User: Which surface does this minibinder cover on cellulose synthase operon protein D from Alcaligenaceae?

Target: MFPPVISIESTMSNDPRYTAYLESQRRAAQWTVFLRAVAQALQSRLDVDELRQTMRAAGMQAAQELALPECETLADIEAAANRHWSQMGWGCVALSEQPDCLRISHAYAPFAEAFGAEPPDWLGSFLEGVYQQWFLLLGAGNALLVRFEGRDENGILNYRFGR

Starting binder, 93 residues: GPPAYAAVELYRRRRGYVVIRFLAPRPPPGGRPRWAIDELTDFDDEAEARRARERAVAESEAAGYVVVDPSDPEFRGNRYFFELLVDILVEDD

The predicted pose of the binder on its target:
């Protein structure tokens, strides 16, 4: 009975934060059903390698819209990436040098929030594409690849950038 | 943009050698090169790697690039990321 609109908020004794909470729940729900349905439809038409390649391509496209500034150090790259991730609510990344590669550890990507409790593993290839495109734009060329290595026990998505 | 610079570097790895060609377009006035990896090739043999570096230099000059030493302060640009990658690829004993 108490509609949560600004024009009638003067007639409601209810907390406007409650109104915002209800609207937030509606907005979150409007995408989850659609995204799960799209994922299911794609899985019925494509094999897993095609799904991974499609996600990688989508990630490469997204990275072009999420430009990085000029970066001199590994810390510069990490900070620039994390500004985007924080702003989008897509978690965070840590970059660490290994003997023969760069390890990319991405925490709290919101796949479960968007796709449900058991998001398909091929969605992880989206971040493969994002990081691949960013390193390409930083000048790494196509000879060096970002490869998804899986989710660890803490839910962190691990990628390897190297040969 | 028209190509301006090439750099061809040979690095010793933990096992073997790698030759990397970097290319950069002409920078704007007052700017520095923005290097990108163009080609990366592995070799088991040092003499073979040295010959490949020499061929890549000659090919780059024939194609119209000015071949430079990227360690020269004048030509250091965005190369820190590439030096990091080379450090990762070079495995010490």

Advisor: It covers a patch of helices, strands and loops, where the target's nonpolar I77, F135, L138, L144 and F161 lie alongside charged E70, E97 and R163. The binder meets it mainly with its second helix and third strand. All structures here are computed, and every effect on binding is a prediction drawn from them, with nothing measured.

User: Does L85N push the binder's affinity up or down?

Advisor: Down, and far down, in the prediction. L85, on the binder's second helix, rests against the target's A140, L144 and F161. With asparagine, the candidate has no reliable placement, probably because a polar amide suits that greasy spot poorly.

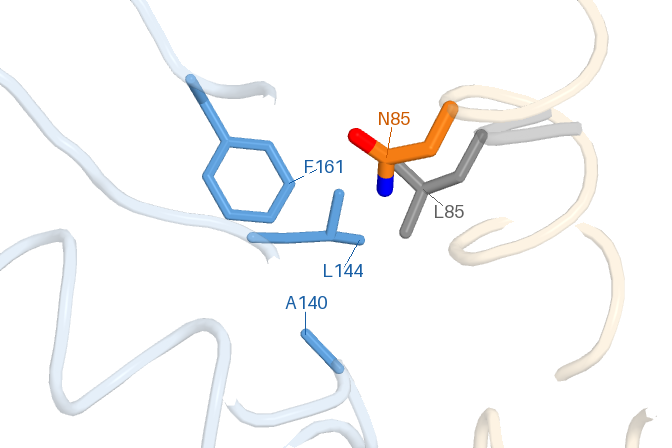
L85N with the target's A140, L144 and F161, showing the old side chain in gray, the new in orange and target residues in blue. Dashes in these pictures mark polar contacts in a single prediction; some don't hold up in repeat predictions, and the text doesn't count them.

User: Is binding impaired by D87R?

Advisor: Not at all; it's predicted to be enhanced. The aspartate, on the second helix, only grazes the target's E97 and P99. Arginine forms a salt bridge with E97 and hydrogen bonds to the target backbone at Q98 and P99, plausibly turning charge repulsion into attraction. This candidate becomes the parent, the design on which further replacements are made.

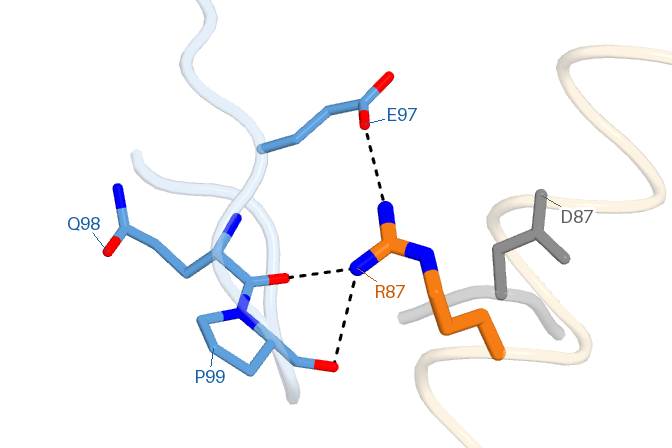
D87R with the target's E97, Q98 and P99.

User: If the parent acquires L89R, which direction would binding move?

Advisor: Sharply downward, the prediction says. L89, on the binder's second helix, lies against the target's L144 and R163, and no convincing complex emerges with arginine. It likely sacrifices nonpolar packing while bringing two positive charges together.

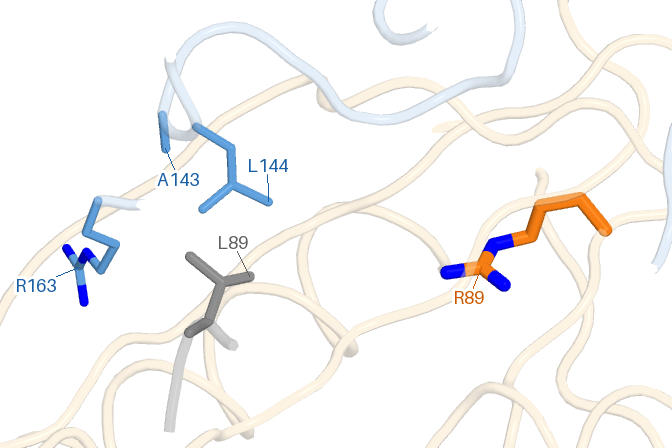
L89R laid onto the parent's pose, with the target's A143, L144 and R163.

User: Before I put L89F on the order sheet, does it hurt binding?

Advisor: Yes, predicted binding suffers. Phenylalanine still meets the target's L144 and R163, but although contacts appear elsewhere, the binder's A36 and I37 lose theirs with target G139, including a backbone hydrogen bond. The larger ring may shift the binder enough to loosen its third strand.

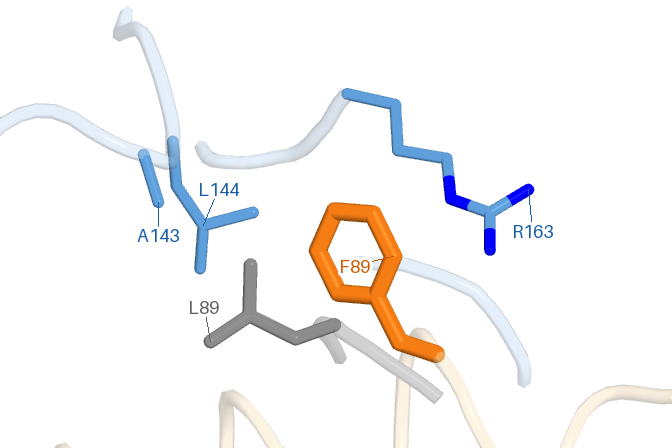
L89F with the target's A143, L144 and R163.

User: Is the F82L candidate expected to keep, gain or lose binding?

Advisor: It's expected to gain. The phenylalanine, on the second helix, has no lasting contact with the target, and leucine merely brushes the target's G139. Binder Y80 also picks up packing against target E72 while losing a hydrogen bond to E97. These contacts don't explain the gain. F82L joins D87R in the parent.

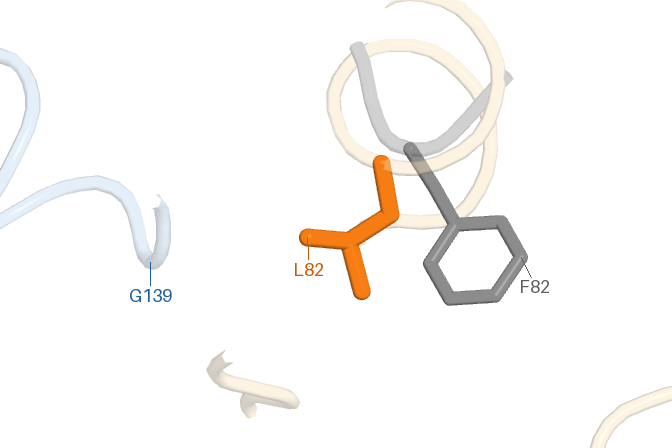
F82L with the target's G139.

User: In your opinion, does R87N move affinity up or down?

Advisor: Neither direction, going by the prediction. The salt bridge to target E97 disappears, and asparagine only skims target P99, while binder R32 pairs with target E72. So the bridge seems dispensable, and shedding aspartate's negative charge may account for part of the earlier gain. The parent keeps R87.

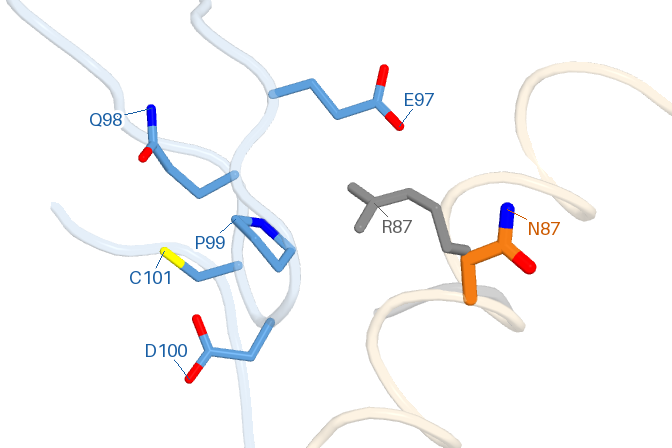
R87N with the target's E97, Q98, P99, D100 and C101.

User: Does R87T impair binding?

Advisor: Yes, computed binding is impaired. Threonine gives up the bridge to target E97 and finds no stable partner, while binder R32 again pairs with target E72. Asparagine tolerates much the same exchange, so the lost bridge is an incomplete explanation. Threonine's branching next to the backbone may fit this helical position poorly.

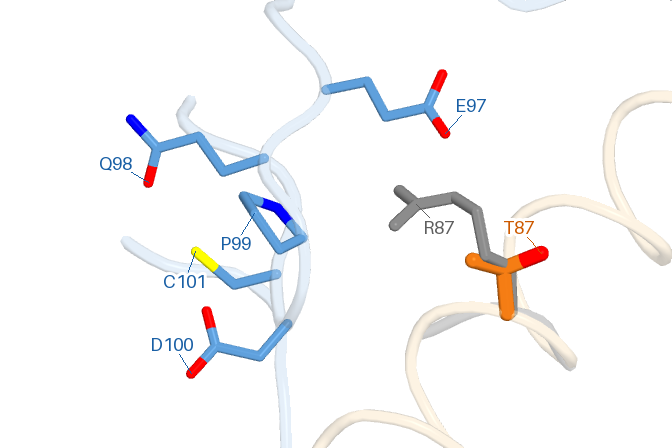
R87T with the target's E97, Q98, P99, D100 and C101.

User: Suppose the parent takes on R34K. Which way would binding go?

Advisor: Probably nowhere; the prediction stays flat. This loop arginine leans on the target's E70, whereas lysine makes only glancing contact with the target's L137. The positive charge survives, and the packing against E70 apparently matters little. R34 stays in the parent.

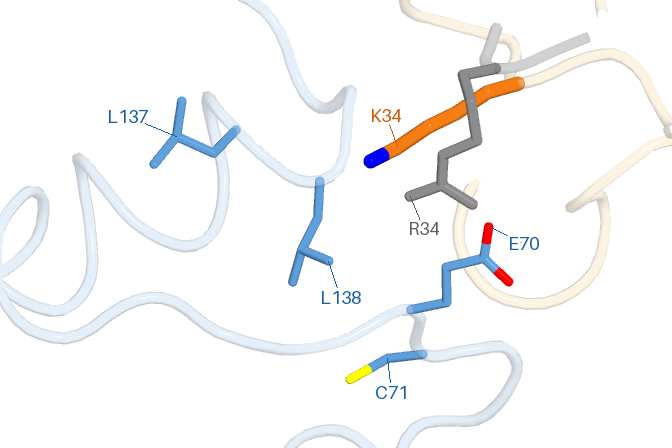
R34K with the target's E70, C71, L137 and L138.

User: Before I order R32S, tell me: does it hurt binding?

Advisor: No, it's predicted to be essentially neutral. Neither arginine nor serine at this loop position holds a consistent contact with the target, so there seems little to lose. The replacement isn't carried forward.

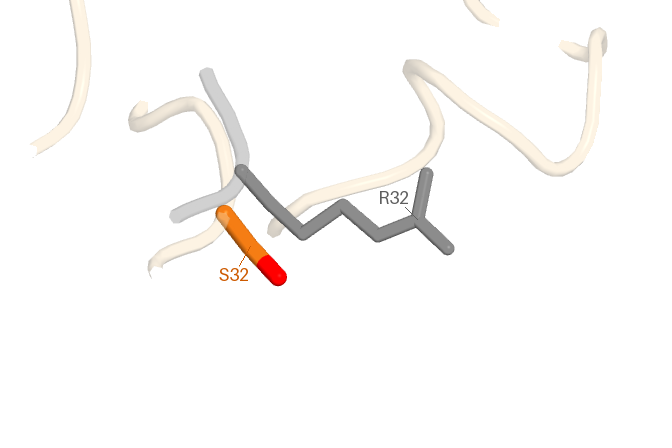
R32S, with no target residue near enough to draw.

User: Should I expect G77D to keep, gain or lose binding?

Advisor: It's predicted to gain. Neither glycine nor aspartate in this binder loop engages the target steadily. Elsewhere, binder R34 and R79 gain hydrogen bonds to the target backbone at L137 and L138, respectively. R79 also takes over from binder Y80 in packing against target E72, and R34 stops packing against target E70. The effect looks indirect, perhaps because replacing flexible glycine steadies the loop. The parent now carries D87R/F82L/G77D.

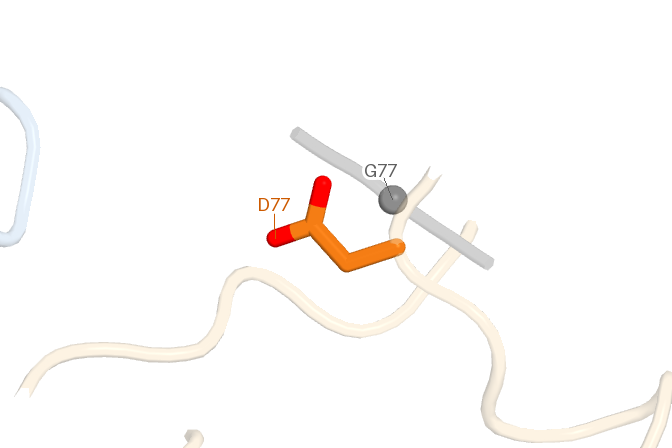
G77D, with no target residue close enough to show.

User: Would I88P send affinity up or down?

Advisor: Steeply down, as modelled. The binder's I88 nestles against the target's D100, C101 and L144, and the proline candidate finds no dependable binding position. Proline lacks the backbone hydrogen that a helix uses for bonding, so it probably distorts the second helix as well as removing that packing.

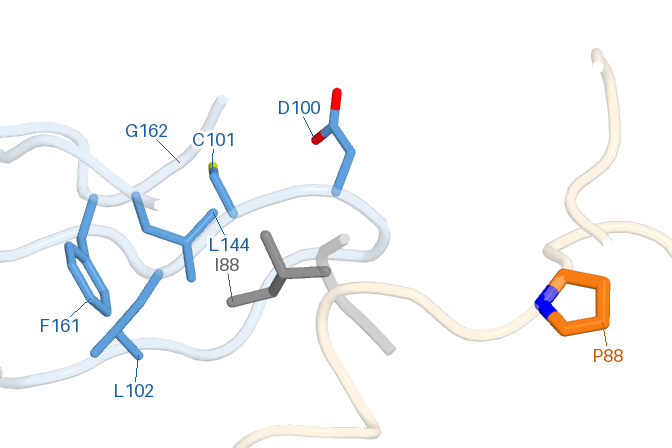
I88P laid onto the parent's pose, with target residues including D100, C101 and L144.

User: Is binding impaired by E91N?

Advisor: No, it's predicted to be preserved. The loop glutamate hardly reaches the target's P99 and D100, while asparagine hydrogen bonds to the P99 backbone and sits against D100. However, hydrogen bonds from binder R34 to target L137 and from binder L89 to target R163 disappear. Gains and losses may cancel, and the parent is unchanged.

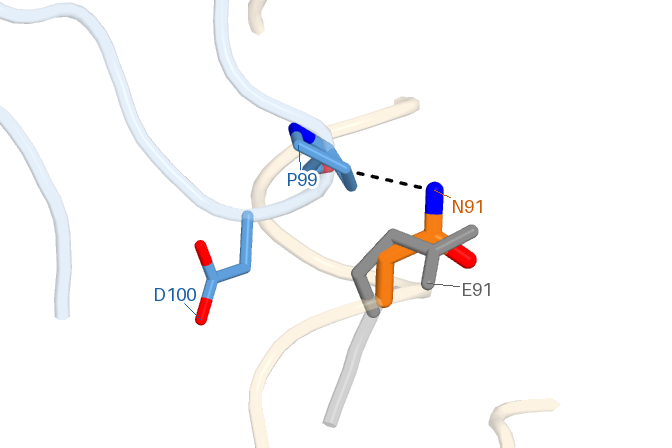
E91N with the target's P99 and D100.

User: If the parent picks up F81L, where would binding move?

Advisor: Downward, by the prediction. F81, on the binder's second helix, presses against the target's I77, F135 and L138. Leucine retains the backbone hydrogen bond with target E72 and the packing against I77 and L138, but no longer reaches F135. This spot appears to need the aromatic ring's size and shape.

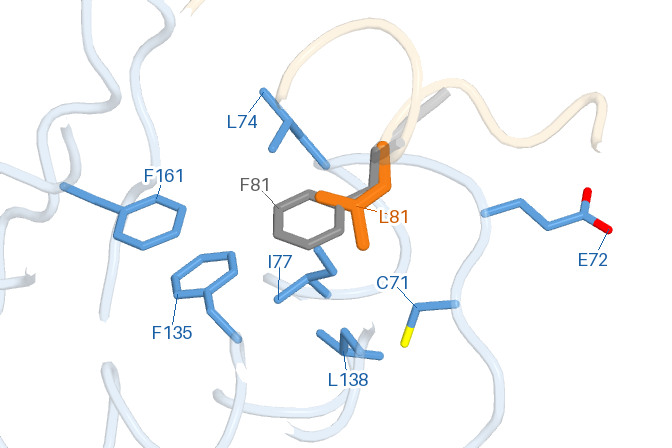
F81L with target residues including E72, I77, F135 and L138.

User: Before I88E goes on the order sheet, does it hurt binding?

Advisor: Yes, predicted binding suffers badly. Isoleucine's fit against the target's D100, C101 and L144 gives way to a complex too uncertain to interpret. Glutamate would put a negative charge on partly nonpolar surface near the target's acidic E97 and D100, which is probably costly on both counts.

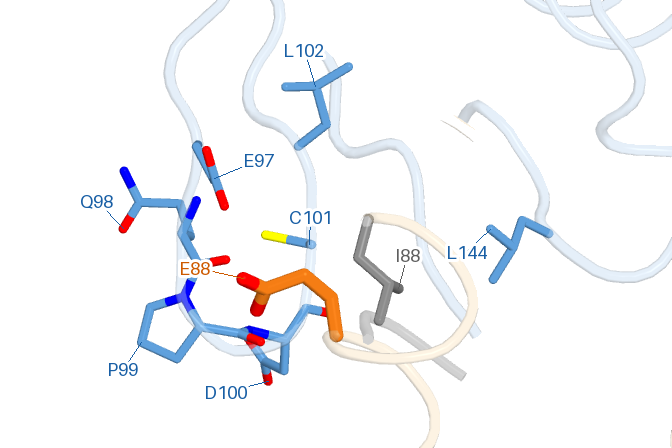
I88E laid onto the parent's pose, with target residues including E97, D100, C101 and L144.

User: What's your view on L89Q: affinity up or down?

Advisor: Predicted affinity goes down. Glutamine keeps leucine's contact with target L144 and its backbone hydrogen bond to target R163, but trades packing against R163 for another hydrogen bond. Binder R34 also loses its bond to target L137. Taken with arginine and phenylalanine, this suggests the position prefers a medium-sized nonpolar side chain.

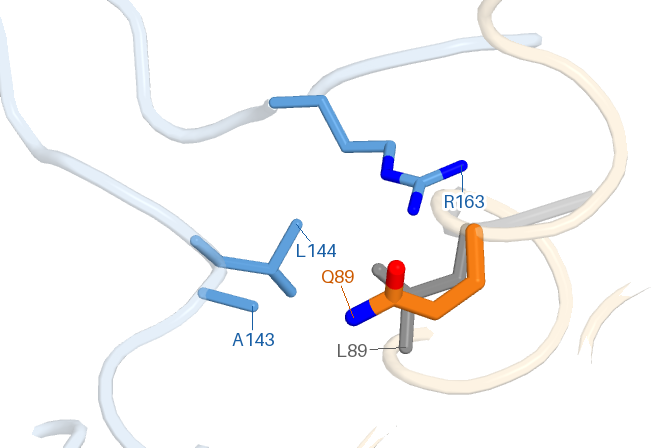
L89Q with the target's A143, L144 and R163.

User: Does binding weaken with L85Y?

Advisor: Yes, it's expected to weaken. Tyrosine keeps leucine's target partners A140, L144 and F161, and adds hydrogen bonds to the target backbone at G141, A143 and L144. Yet binder R34 loses its bond to target L137, and binder R79 lets go of target E72 and L138. Making room for the ring may cost more than the new bonds return.

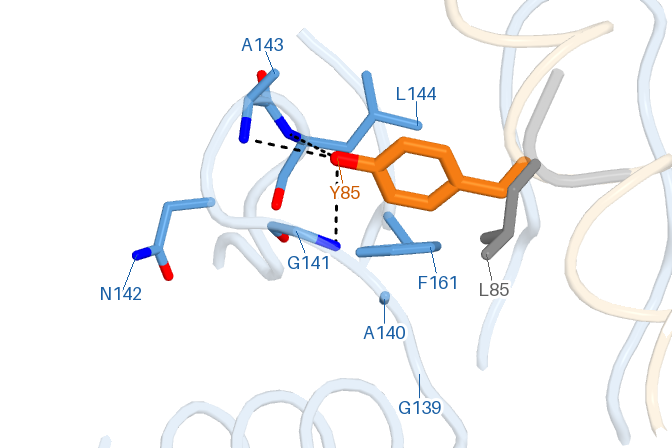
L85Y with target residues including A140, G141, A143, L144 and F161.

User: Imagine R79P in the parent. Which direction would binding take?

Advisor: Downward is the expectation. This loop arginine lies against the target's E72 and hydrogen bonds to the target backbone at L138, and proline does neither. Binder R34 also loses its bond to target L137, so proline's rigidity may disturb the neighbouring contacts too.

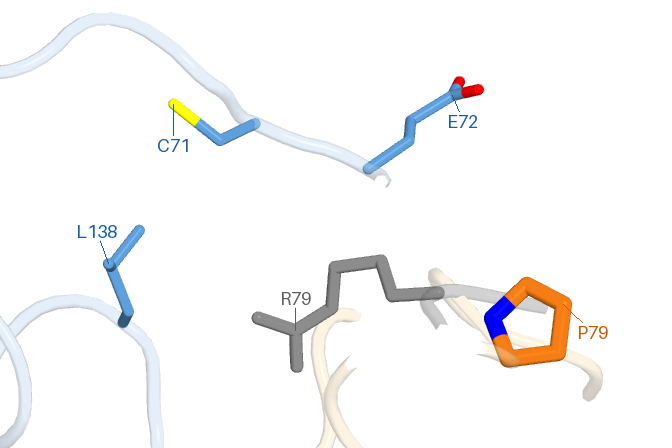
R79P with the target's C71, E72 and L138.

User: Which candidate comes out best overall?

Advisor: G77D/F82L/D87R, which is predicted to bind far better than the starting design and has a confidently modelled interface.

Its sequence: GPPAYAAVELYRRRRGYVVIRFLAPRPPPGGRPRWAIDELTDFDDEAEARRARERAVAESEAAGYVVVDPSDPEFRDNRYFLELLVRILVEDD

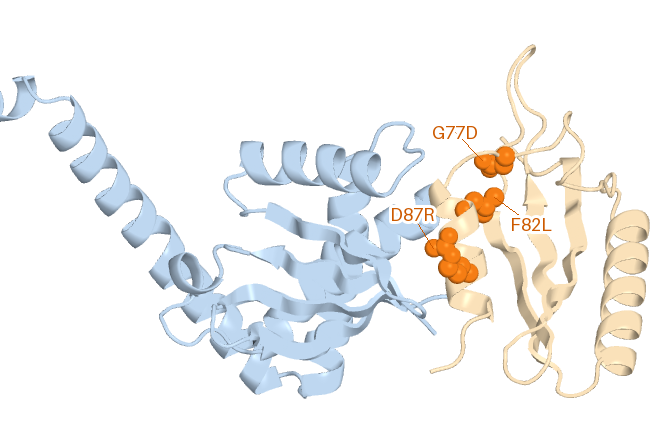
The whole final complex, with the target in pale blue, the binder in pale orange and the G77D/F82L/D87R side chains as orange spheres.

User: What does this target want from a binder?

Advisor: The predictions favor a well-fitted nonpolar face on the binder's second helix. That means aromatic F81 against target I77, F135 and L138, leucine at 85 against target A140, L144 and F161, isoleucine at 88 against target C101 and L144, and leucine at 89 against target L144 and R163.

Around that face, they favor arginine at binder position 87 near target E97, with asparagine about as good, and arginine at 79 reaching the target backbone. The binder's D77 and L82 seem to help indirectly, while its positions 32, 34 and 91 tolerate the replacements tried.

They disfavor polar or charged side chains at binder positions 85, 88 and 89, bulky rings at 85 and 89, leucine at 81, aspartate or threonine at 87, and proline at 79 or 88. Extra hydrogen bonds at 85 or 89 are not predicted to make up for losing leucine's fit.